Changing a nanobody against Immunity protein 8

The target is bacterial Immunity protein 8: MNKLDIKGIDFGSENLEIYTPEVSGNFCVWLNLTIGLENIDGGHLFQVGICTTSWLEHQTLAKDFYIPRHMIIVNGFDYKLIKSTIDEIISSAERPTWEQSLQVLCRFFSWEYEDYQS

The starting nanobody, numbered sequentially along its chain, is: QVQLVESGGGLVQAGGSLRLSCAASGSNLRLVNAGWYRQAPGKQREVVATSGANGGINYADSVKGRFTISRDNDKNTVDLQMNNLKPEDTADYYCRALLRDDSGYYYNYWGQGTQVTVSS

Predicted structure:
Amino acid sequence: MNKLDIKGIDFGSENLEIYTPEVSGNFCVWLNLTIGLENIDGGHLFQVGICTTSWLEHQTLAKDFYIPRHMIIVNGFDYKLIKSTIDEIISSAERPTWEQSLQVLCRFFSWEYEDYQS
Amino acid sequence: QVQLVESGGGLVQAGGSLRLSCAASGSNLRLVNAGWYRQAPGKQREVVATSGANGGINYADSVKGRFTISRDNDKNTVDLQMNNLKPEDTADYYCRALLRDDSGYYYNYWGQGTQVTVSS
Repeated sequence: MNKLDIKGIDFGSENLEIYTPEVSGNFCVWLNLTIGLENIDGGHLFQVGICTTSWLEHQTLAKDFYIPRHMIIVNGFDYKLIKSTIDEIISSAERPTWEQSLQVLCRFFSWEYEDYQS
Repeated sequence: QVQLVESGGGLVQAGGSLRLSCAASGSNLRLVNAGWYRQAPGKQREVVATSGANGGINYADSVKGRFTISRDNDKNTVDLQMNNLKPEDTADYYCRALLRDDSGYYYNYWGQGTQVTVSS
């Protein structure tokens, strides 16, 4: 089993520990995740959407449906909960090879090279 | 190993100017995102200015109109021009950068810091 490590979580210039969305309970923000192998410098860039149920409701009012991809649906912006949830997903994606872990990670997070062929 | 090297700090009188520079020394990595942060004694590190690969630039409210961030992708440098400096700008200034290698790997690094002191 290769252990995964999160090298960074970013949202523009924001300090995520104290970040508060403009509209509590109605937002969709996209976080950048740098994920790689434990004890190896560097990683790959992924994105995950942190979206509220009210935000989703507004999307479906316009088009009667919305097909979410790579999103964690929350009731509000709680960075501690968001971070622990991301950590659980990353832990669940640990496999014997990076390529195998990557396949699992792409089910949850948007990867920069998701659609590239080898 | 990749290193970020800051320069340009020093002592300046209020109303003066300084230009900080940050370079990704010793590598062929490409600059993706970069920013300048500062930490005054006894305070949390705060964002000053950021520059993204898509040309997005953000400034802290306390420095808007006085500070200008710029980048040179060919030289892998990010600079902070600081004008009309005030005593409250006194801090250690740190460069942070997201860099990318030819293999598609991303690296997040902080510089060692450069001290800016603004005397009244």

All structures, and whether each change helps or hurts binding, are computed predictions that no experiment has checked.

Trial 1. The starting design, our first template, has no reliably modelled position on the target, so its contacts are unknown. What follows from Asn28→Ser in CDR1, Gly52→Phe in CDR2 and Leu98→Lys in CDR3?

Prediction: The variant ranks worse and is dropped. Its placement is also uncertain, leaving no contacts to explain the result.

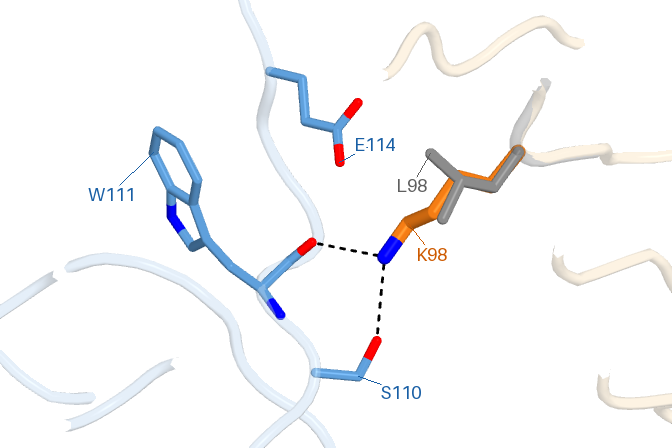
Leu98→Lys near target Ser110, Trp111 and Glu114, with the old binder overlaid on the new pose (old side chain gray, new orange, target blue). Each close-up shows one of several predicted models, with close polar atoms joined by dashes; a bond that most other predictions lack is treated as absent in the text.

Trial 2. What does Gly35→Lys do, adding a long, positive side chain in CDR1 of the same unplaced template?

Prediction: The change is computed to be favorable and enters the template. A credible pose appears, with Lys35 forming a salt bridge to target Asp10. This charge pair probably anchors the nanobody.

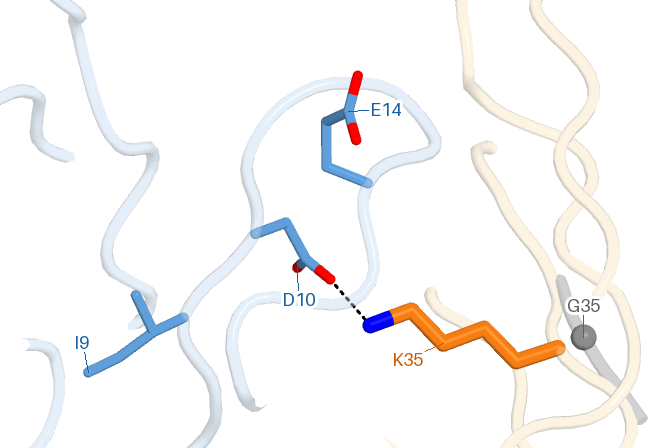
Gly35→Lys near target Ile9, Asp10 and Glu14, with the old binder overlaid on the new pose.

Trial 3. Binder Ser103, in CDR3, only grazes target Tyr113. How does Ser103→Phe fare?

Prediction: It ranks about the same, and the template keeps serine. The ring makes equally faint contact with target Tyr113, suggesting that this position lies at the fringe of the interface.

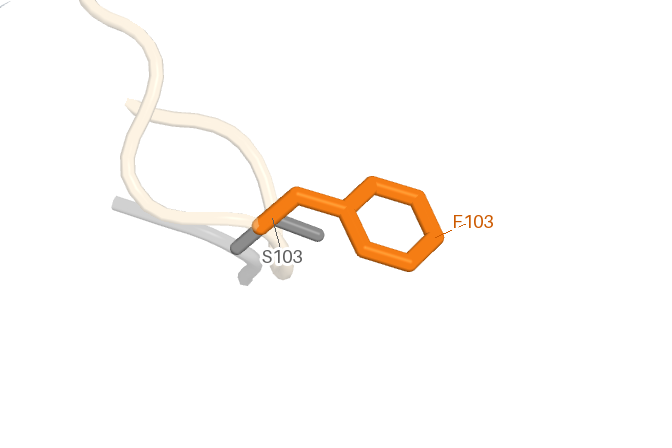
Ser103→Phe, with no target residue close enough to draw.

Trial 4. Binder Gly56, in CDR2, brushes target Ser13, while Arg100, in CDR3, hydrogen-bonds to target Tyr113. What comes of Gly56→Ser with Arg100→Gln?

Prediction: The pair is predicted to destabilize the complex and is set aside. The pose becomes unreliable. Losing arginine's reach and charge may matter, but neither change is tested alone.

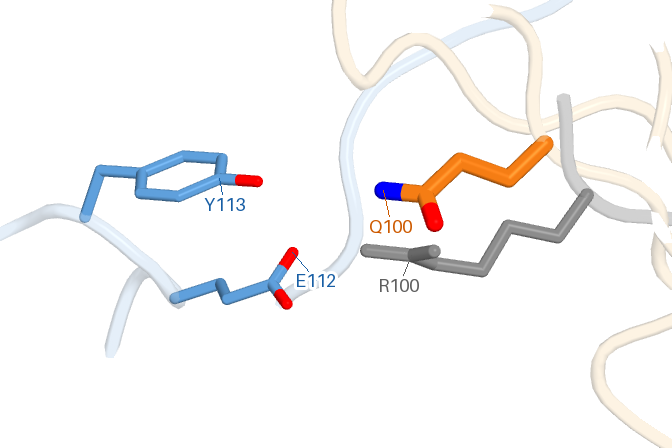
Arg100→Gln near target Glu112 and Tyr113.

Trial 5. In CDR3, Ser103 skims target Tyr113, and Tyr107 rests on target Asp41 and Gly42. Binder Tyr105 lies along target Gly42, Gly43 and His44, hydrogen-bonding to the Gly42 backbone. What about Ser103→Asn, Tyr105→Pro and Tyr107→Phe together?

Prediction: This is a far poorer predicted binder, and the template stands. No dependable pose remains. Proline removes an aromatic ring and constrains the loop, while phenylalanine lacks a hydroxyl, but the blame cannot be divided among the three changes.

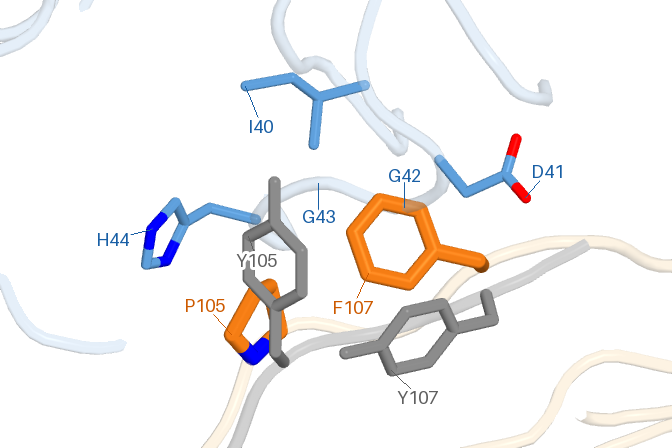
Tyr105→Pro and Tyr107→Phe beside target Ile40 through His44, with the variant overlaid on the earlier pose.

Trial 6. Binder Lys35 pairs with target Asp10, Tyr105 covers target Gly42 through His44, and Asn108, in CDR3, lightly meets target Lys7, Gly8 and Thr34. How does the design respond to Lys35→Arg, Tyr105→Gln and Asn108→Leu?

Prediction: It underperforms badly in silico, loses its defined placement and is discarded. Arginine keeps the charge with a bulkier tip, and glutamine is more polar than the ring it replaces. Either could be costly, as could the leucine.

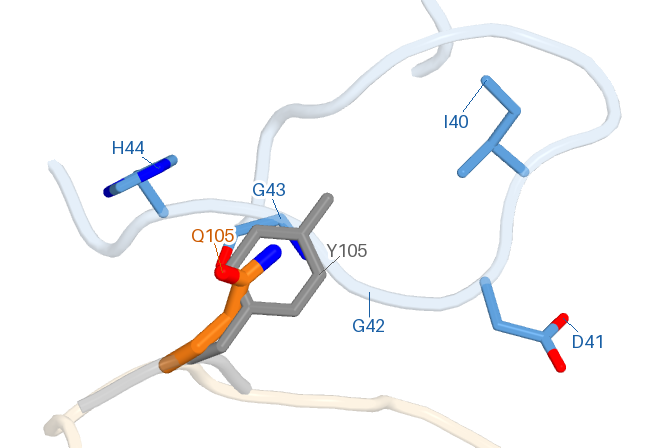
Tyr105→Gln beside target Ile40 through His44.

Trial 7. Binder Gly52 makes only glancing contact with target Gly12 and Ser13, and Lys35 holds the salt bridge to target Asp10. What is the effect of Lys35→Gly with Gly52→Phe?

Prediction: The combination is computed to be unfavorable, so the template is unchanged. The pose is again uncertain, as in the earlier designs without Lys35, which points to the missing salt bridge.

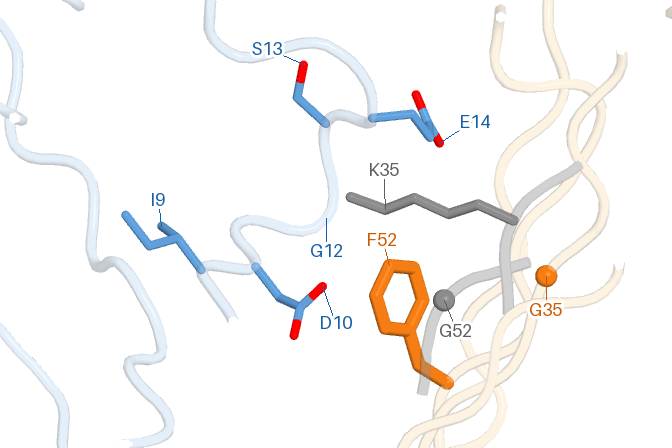
Gly52→Phe and Lys35→Gly near target Ile9, Asp10, Gly12, Ser13 and Glu14.

Trial 8. What does Gly52→Phe do alone, at that same light contact with target Gly12 and Ser13?

Prediction: It is predicted to stabilize the complex and joins the template. Phe52 settles against target Gly12, whose lack of a side chain probably lets a ring approach closely. New hydrogen bonds link binder Lys35 to the target Gly12 backbone, the backbone of framework Arg45 to target Asn15, and binder Asn108 to target Thr34. Binder Tyr105 loses its bond to target Gly42. Since Phe52 helps here, the setback in trial 7 traces to removing Lys35.

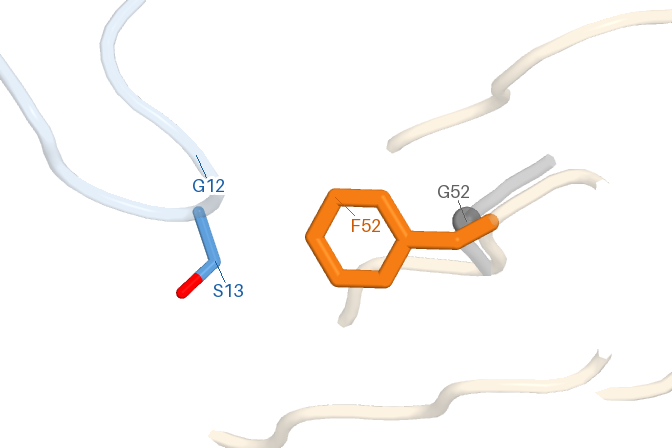
Gly52→Phe beside target Gly12 and Ser13, with the old binder overlaid on the new pose.

Trial 9. In CDR3, Gly104 hardly reaches target Tyr113, Tyr105 leans on target His44, and Asn108 hydrogen-bonds to target Thr34. Where do Gly104→His, Tyr105→Met and Asn108→Asp leave the design?

Prediction: It outperforms the template in silico and replaces it. His104 both contacts and hydrogen-bonds to target Tyr113, Met105 stretches along target Gly42 through His44, and Asp108 sits against target Gly8. Binder Lys35 adds contact with target Ser13 and a hydrogen bond to the target Glu14 backbone, while Arg96, in CDR3, bonds to the target Ile9 backbone. The whole interface seems to seat more closely, though this trial cannot credit any single change.

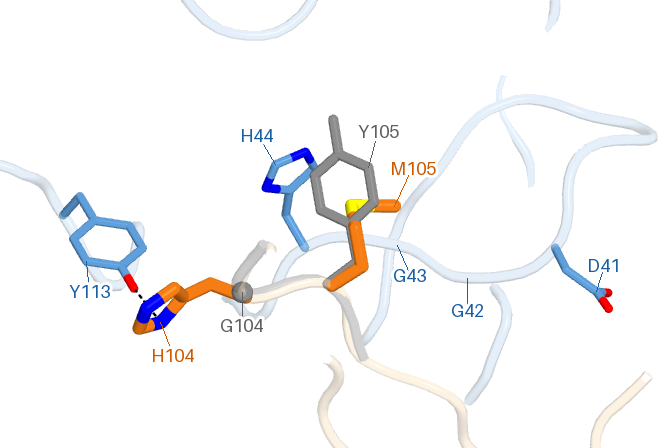
Tyr105→Met and Gly104→His near target Asp41 through His44 and Tyr113.

Trial 10. Neither Asn28 in CDR1 nor Gly56 in CDR2 is in consistent contact with the target at this stage. What results from Asn28→Ser with Gly56→Arg?

Prediction: The variant ranks better, and both changes are carried forward. Neither new residue holds a lasting contact, so the interface does not explain the gain. Added positive charge might suit this acidic target, but that is conjecture.

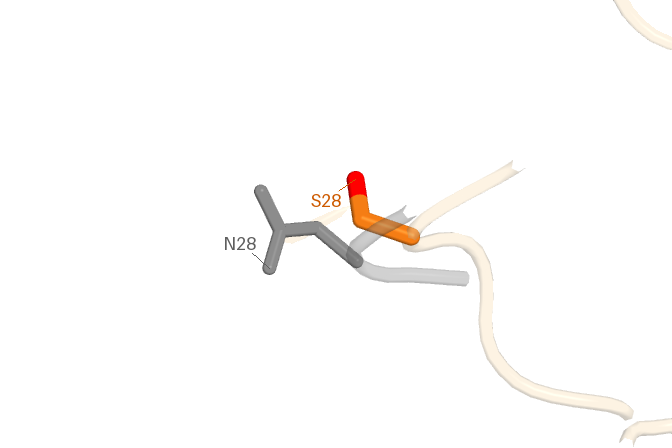
Asn28→Ser, with no target residue close enough to draw.

Trial 11. Binder His104 lies against target Tyr113 and hydrogen-bonds to it. How does His104→Phe compare?

Prediction: Phenylalanine gives a poorer predicted binder, so histidine stays. The ring still meets target Tyr113 but cannot form the hydrogen bond, and framework Val47 loses contact with target Glu14. The position seems to reward a ring with polar atoms.

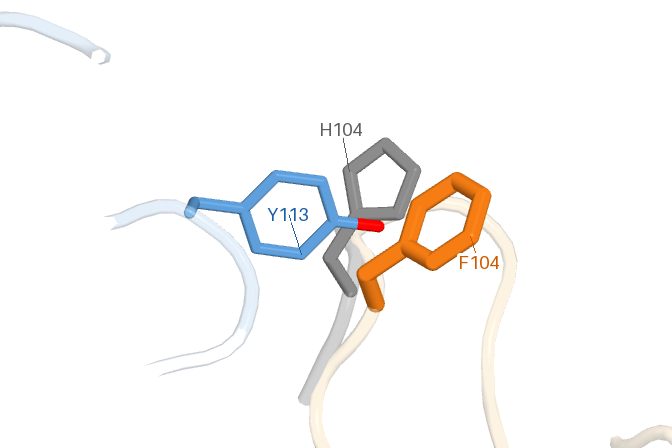
His104→Phe beside target Tyr113.

Trial 12. Binder Met105 runs along target Gly42, Gly43 and His44. What happens with the reversion Met105→Tyr?

Prediction: It is computed to be unfavorable and is not kept. Tyr105 covers the same stretch and adds a hydrogen bond to the target Gly42 backbone. However, framework Tyr37 and Val47 lose touch with target Asn15 and Glu14, respectively. Flexible methionine may let both sides of the interface fit at once.

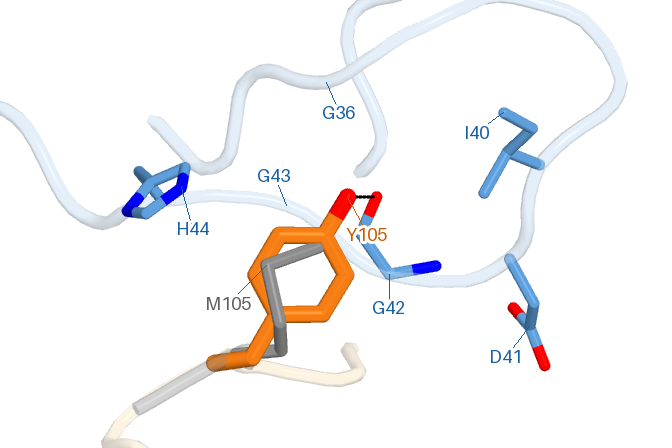
Met105→Tyr near target Gly36 and Ile40 through His44.

Trial 13. Binder Asn58, in CDR2, touches target Ser13 and hydrogen-bonds to it. What does Asn58→Val bring?

Prediction: The change is computed to be roughly neutral, and the template retains asparagine. Valine keeps the contact without the hydrogen bond, suggesting that this bond is worth little or that nonpolar contact makes up for it.

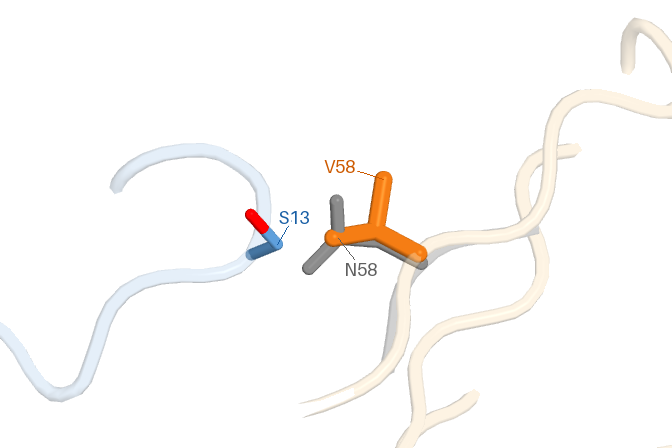
Asn58→Val beside target Ser13.

Trial 14. Binder Phe52 covers target Gly12 and Ser13, Met105 follows target Gly42 through His44, and Asp108 meets target Gly8. How do Phe52→Gly, Met105→Tyr and Asp108→Asn fare together?

Prediction: They are predicted to destabilize the complex greatly and are rejected. Gly52 has no consistent contact, Tyr105 regains its bond to the target Gly42 backbone, and Asn108 only skims target Lys7, Gly8, Asp10 and Thr34. Binder Lys35 loses target Ser13 and Glu14, and Tyr37 loses target Asn15. Trials 8 and 12 suggest that the first two changes both contribute, while the share of position 108 is unknown.

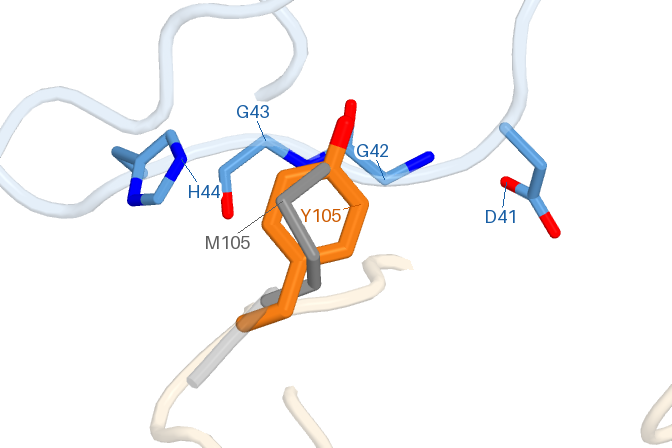
Met105→Tyr beside target Asp41 through His44.

Trial 15. The ring of binder Tyr107 rests on target Asp41 and Gly42. What is the effect of Tyr107→Arg?

Prediction: The variant ranks far worse, and tyrosine remains. Arg107 touches target Asp41 and forms a salt bridge with it, but leaves Gly42, and Tyr109 in CDR3 no longer presses against Asp41. A charge pair apparently cannot replace a broad ring over this loop.

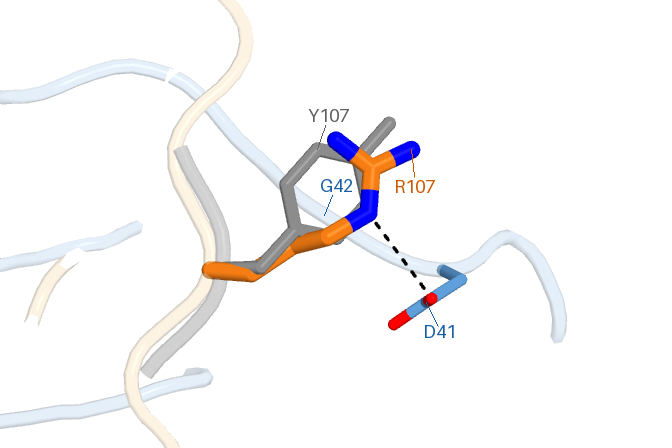
Tyr107→Arg beside target Asp41 and Gly42.

Trial 16. Binder Tyr106, in CDR3, forms a backbone-to-backbone hydrogen bond with target Gly43. It also lies against target Leu45 and Glu112, hydrogen-bonding to the latter. What follows from Tyr106→Asn?

Prediction: The change is computed to be strongly unfavorable and is dropped. Asn106 keeps the backbone pairing and the Leu45 contact and adds a bond to the target Gly43 backbone, but loses target Glu112. Binder Arg100 now forms a salt bridge to that glutamate, and Leu98 meets target Leu45. Meanwhile, binder Lys35 and Tyr37 lose their contacts along target Ser13 through Asn15. Tyrosine's bulk and reach probably hold the binder in an orientation that serves the whole interface.

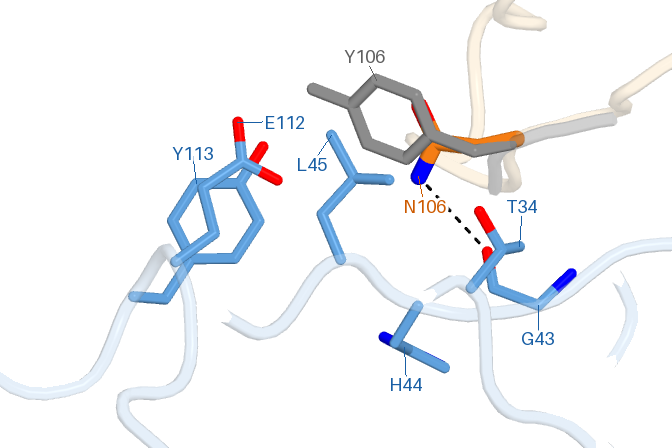
Tyr106→Asn near target Thr34, Gly43, His44, Leu45, Glu112 and Tyr113.

Trial 17. With binder Tyr107 again lying over target Asp41 and Gly42, how does Tyr107→Gln do?

Prediction: It underperforms by a wide margin in silico, so the template stands. The nanobody can no longer be placed reliably. Together with the arginine result, this suggests that a flexible polar chain is a poor substitute for the flat ring.

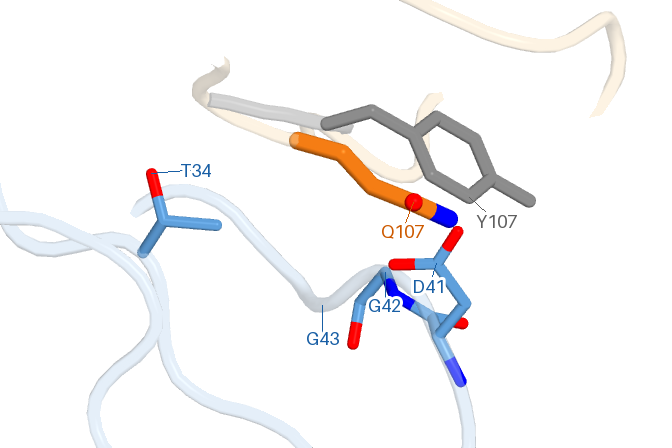
Tyr107→Gln near target Thr34 and Asp41 through Gly43, with the variant overlaid on the earlier pose.

Trial 18. In CDR2, Thr50 and Asn58 both touch target Ser13, the asparagine also hydrogen-bonding to it. Binder Leu98 brushes target Thr34 and Leu45. What comes of Thr50→Ser, Asn58→Asp and Leu98→Phe?

Prediction: The result is a much poorer predicted binder and is not adopted. Ser50 trades its close fit with target Ser13 for a hydrogen bond, Asp58 keeps asparagine's contacts, and Phe98 remains peripheral. Binder Lys35 and Tyr37 again lose their contacts along target Ser13 through Asn15. A lost methyl group or a negative charge near this acidic loop could be responsible, but no change is isolated.

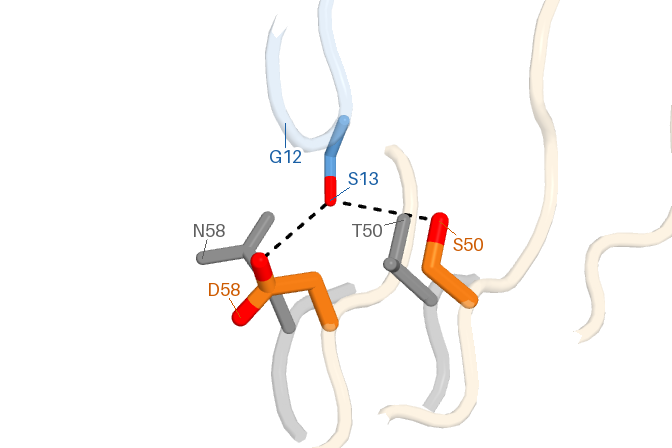
Asn58→Asp and Thr50→Ser near target Gly12 and Ser13.

Trial 19. What does Leu98→Ile do alone, where the binder's leucine makes faint contact with target Thr34 and Leu45?

Prediction: It ranks worse, and leucine is retained. Ile98 lies against target Asp10 instead. Its branch close to the backbone may crowd the aspartate that binder Lys35 and Arg96 engage, although no loss of their bonds is seen.

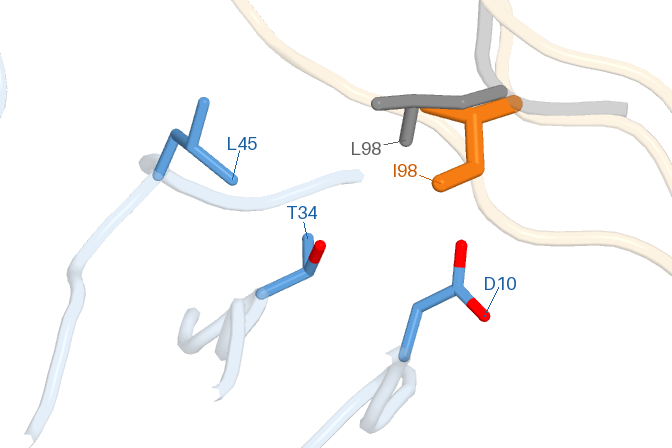
Leu98→Ile near target Asp10, Thr34 and Leu45.

The best design is the template from trial 10, carrying Asn28→Ser, Gly35→Lys, Gly52→Phe, Gly56→Arg, Gly104→His, Tyr105→Met and Asn108→Asp. It is a far better predicted binder than the start, with a confidently modelled interface. Its sequence is: QVQLVESGGGLVQAGGSLRLSCAASGSSLRLVNAKWYRQAPGKQREVVATSFANGRINYADSVKGRFTISRDNDKNTVDLQMNNLKPEDTADYYCRALLRDDSHMYYDYWGQGTQVTVSS

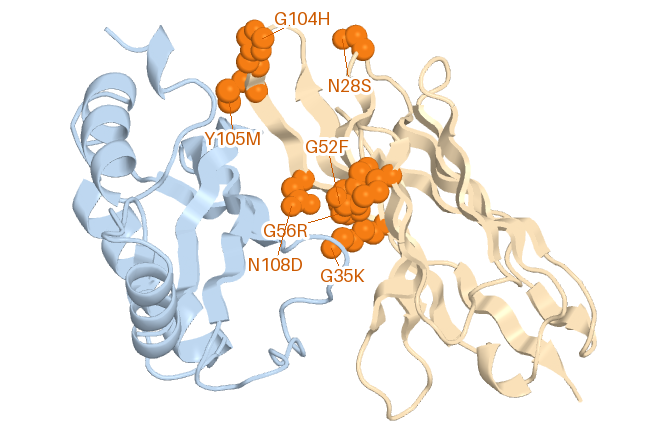
The final complex, with the target pale blue, the binder pale orange and side chains that differ from the start as orange spheres.

The predictions favor a binder that grips two regions of this target together. In the first, target Asp10 takes salt bridges from binder Lys35 and Arg96, with the lysine also bonding to the following loop's backbone. Binder Phe52 supplies a ring over target Gly12 and Ser13, supported by Thr50 and Asn58, where valine also serves. Framework Tyr37, Arg45 and Val47 extend the contact to target Asn15.

In the second, CDR3 covers target Asp41 through Leu45 and reaches Glu112 and Tyr113. The predictions favor a hydrogen-bonding ring at binder position 104, flexible nonpolar methionine at 105, and tyrosines at 106 and 107, with Tyr109 also meeting target Asp41. They argue against removing Lys35, exchanging Tyr106 or Tyr107 for a nonaromatic polar residue, and putting isoleucine at 98. A new hydrogen bond or salt bridge is not predicted to pay off when it comes at the cost of close contact elsewhere.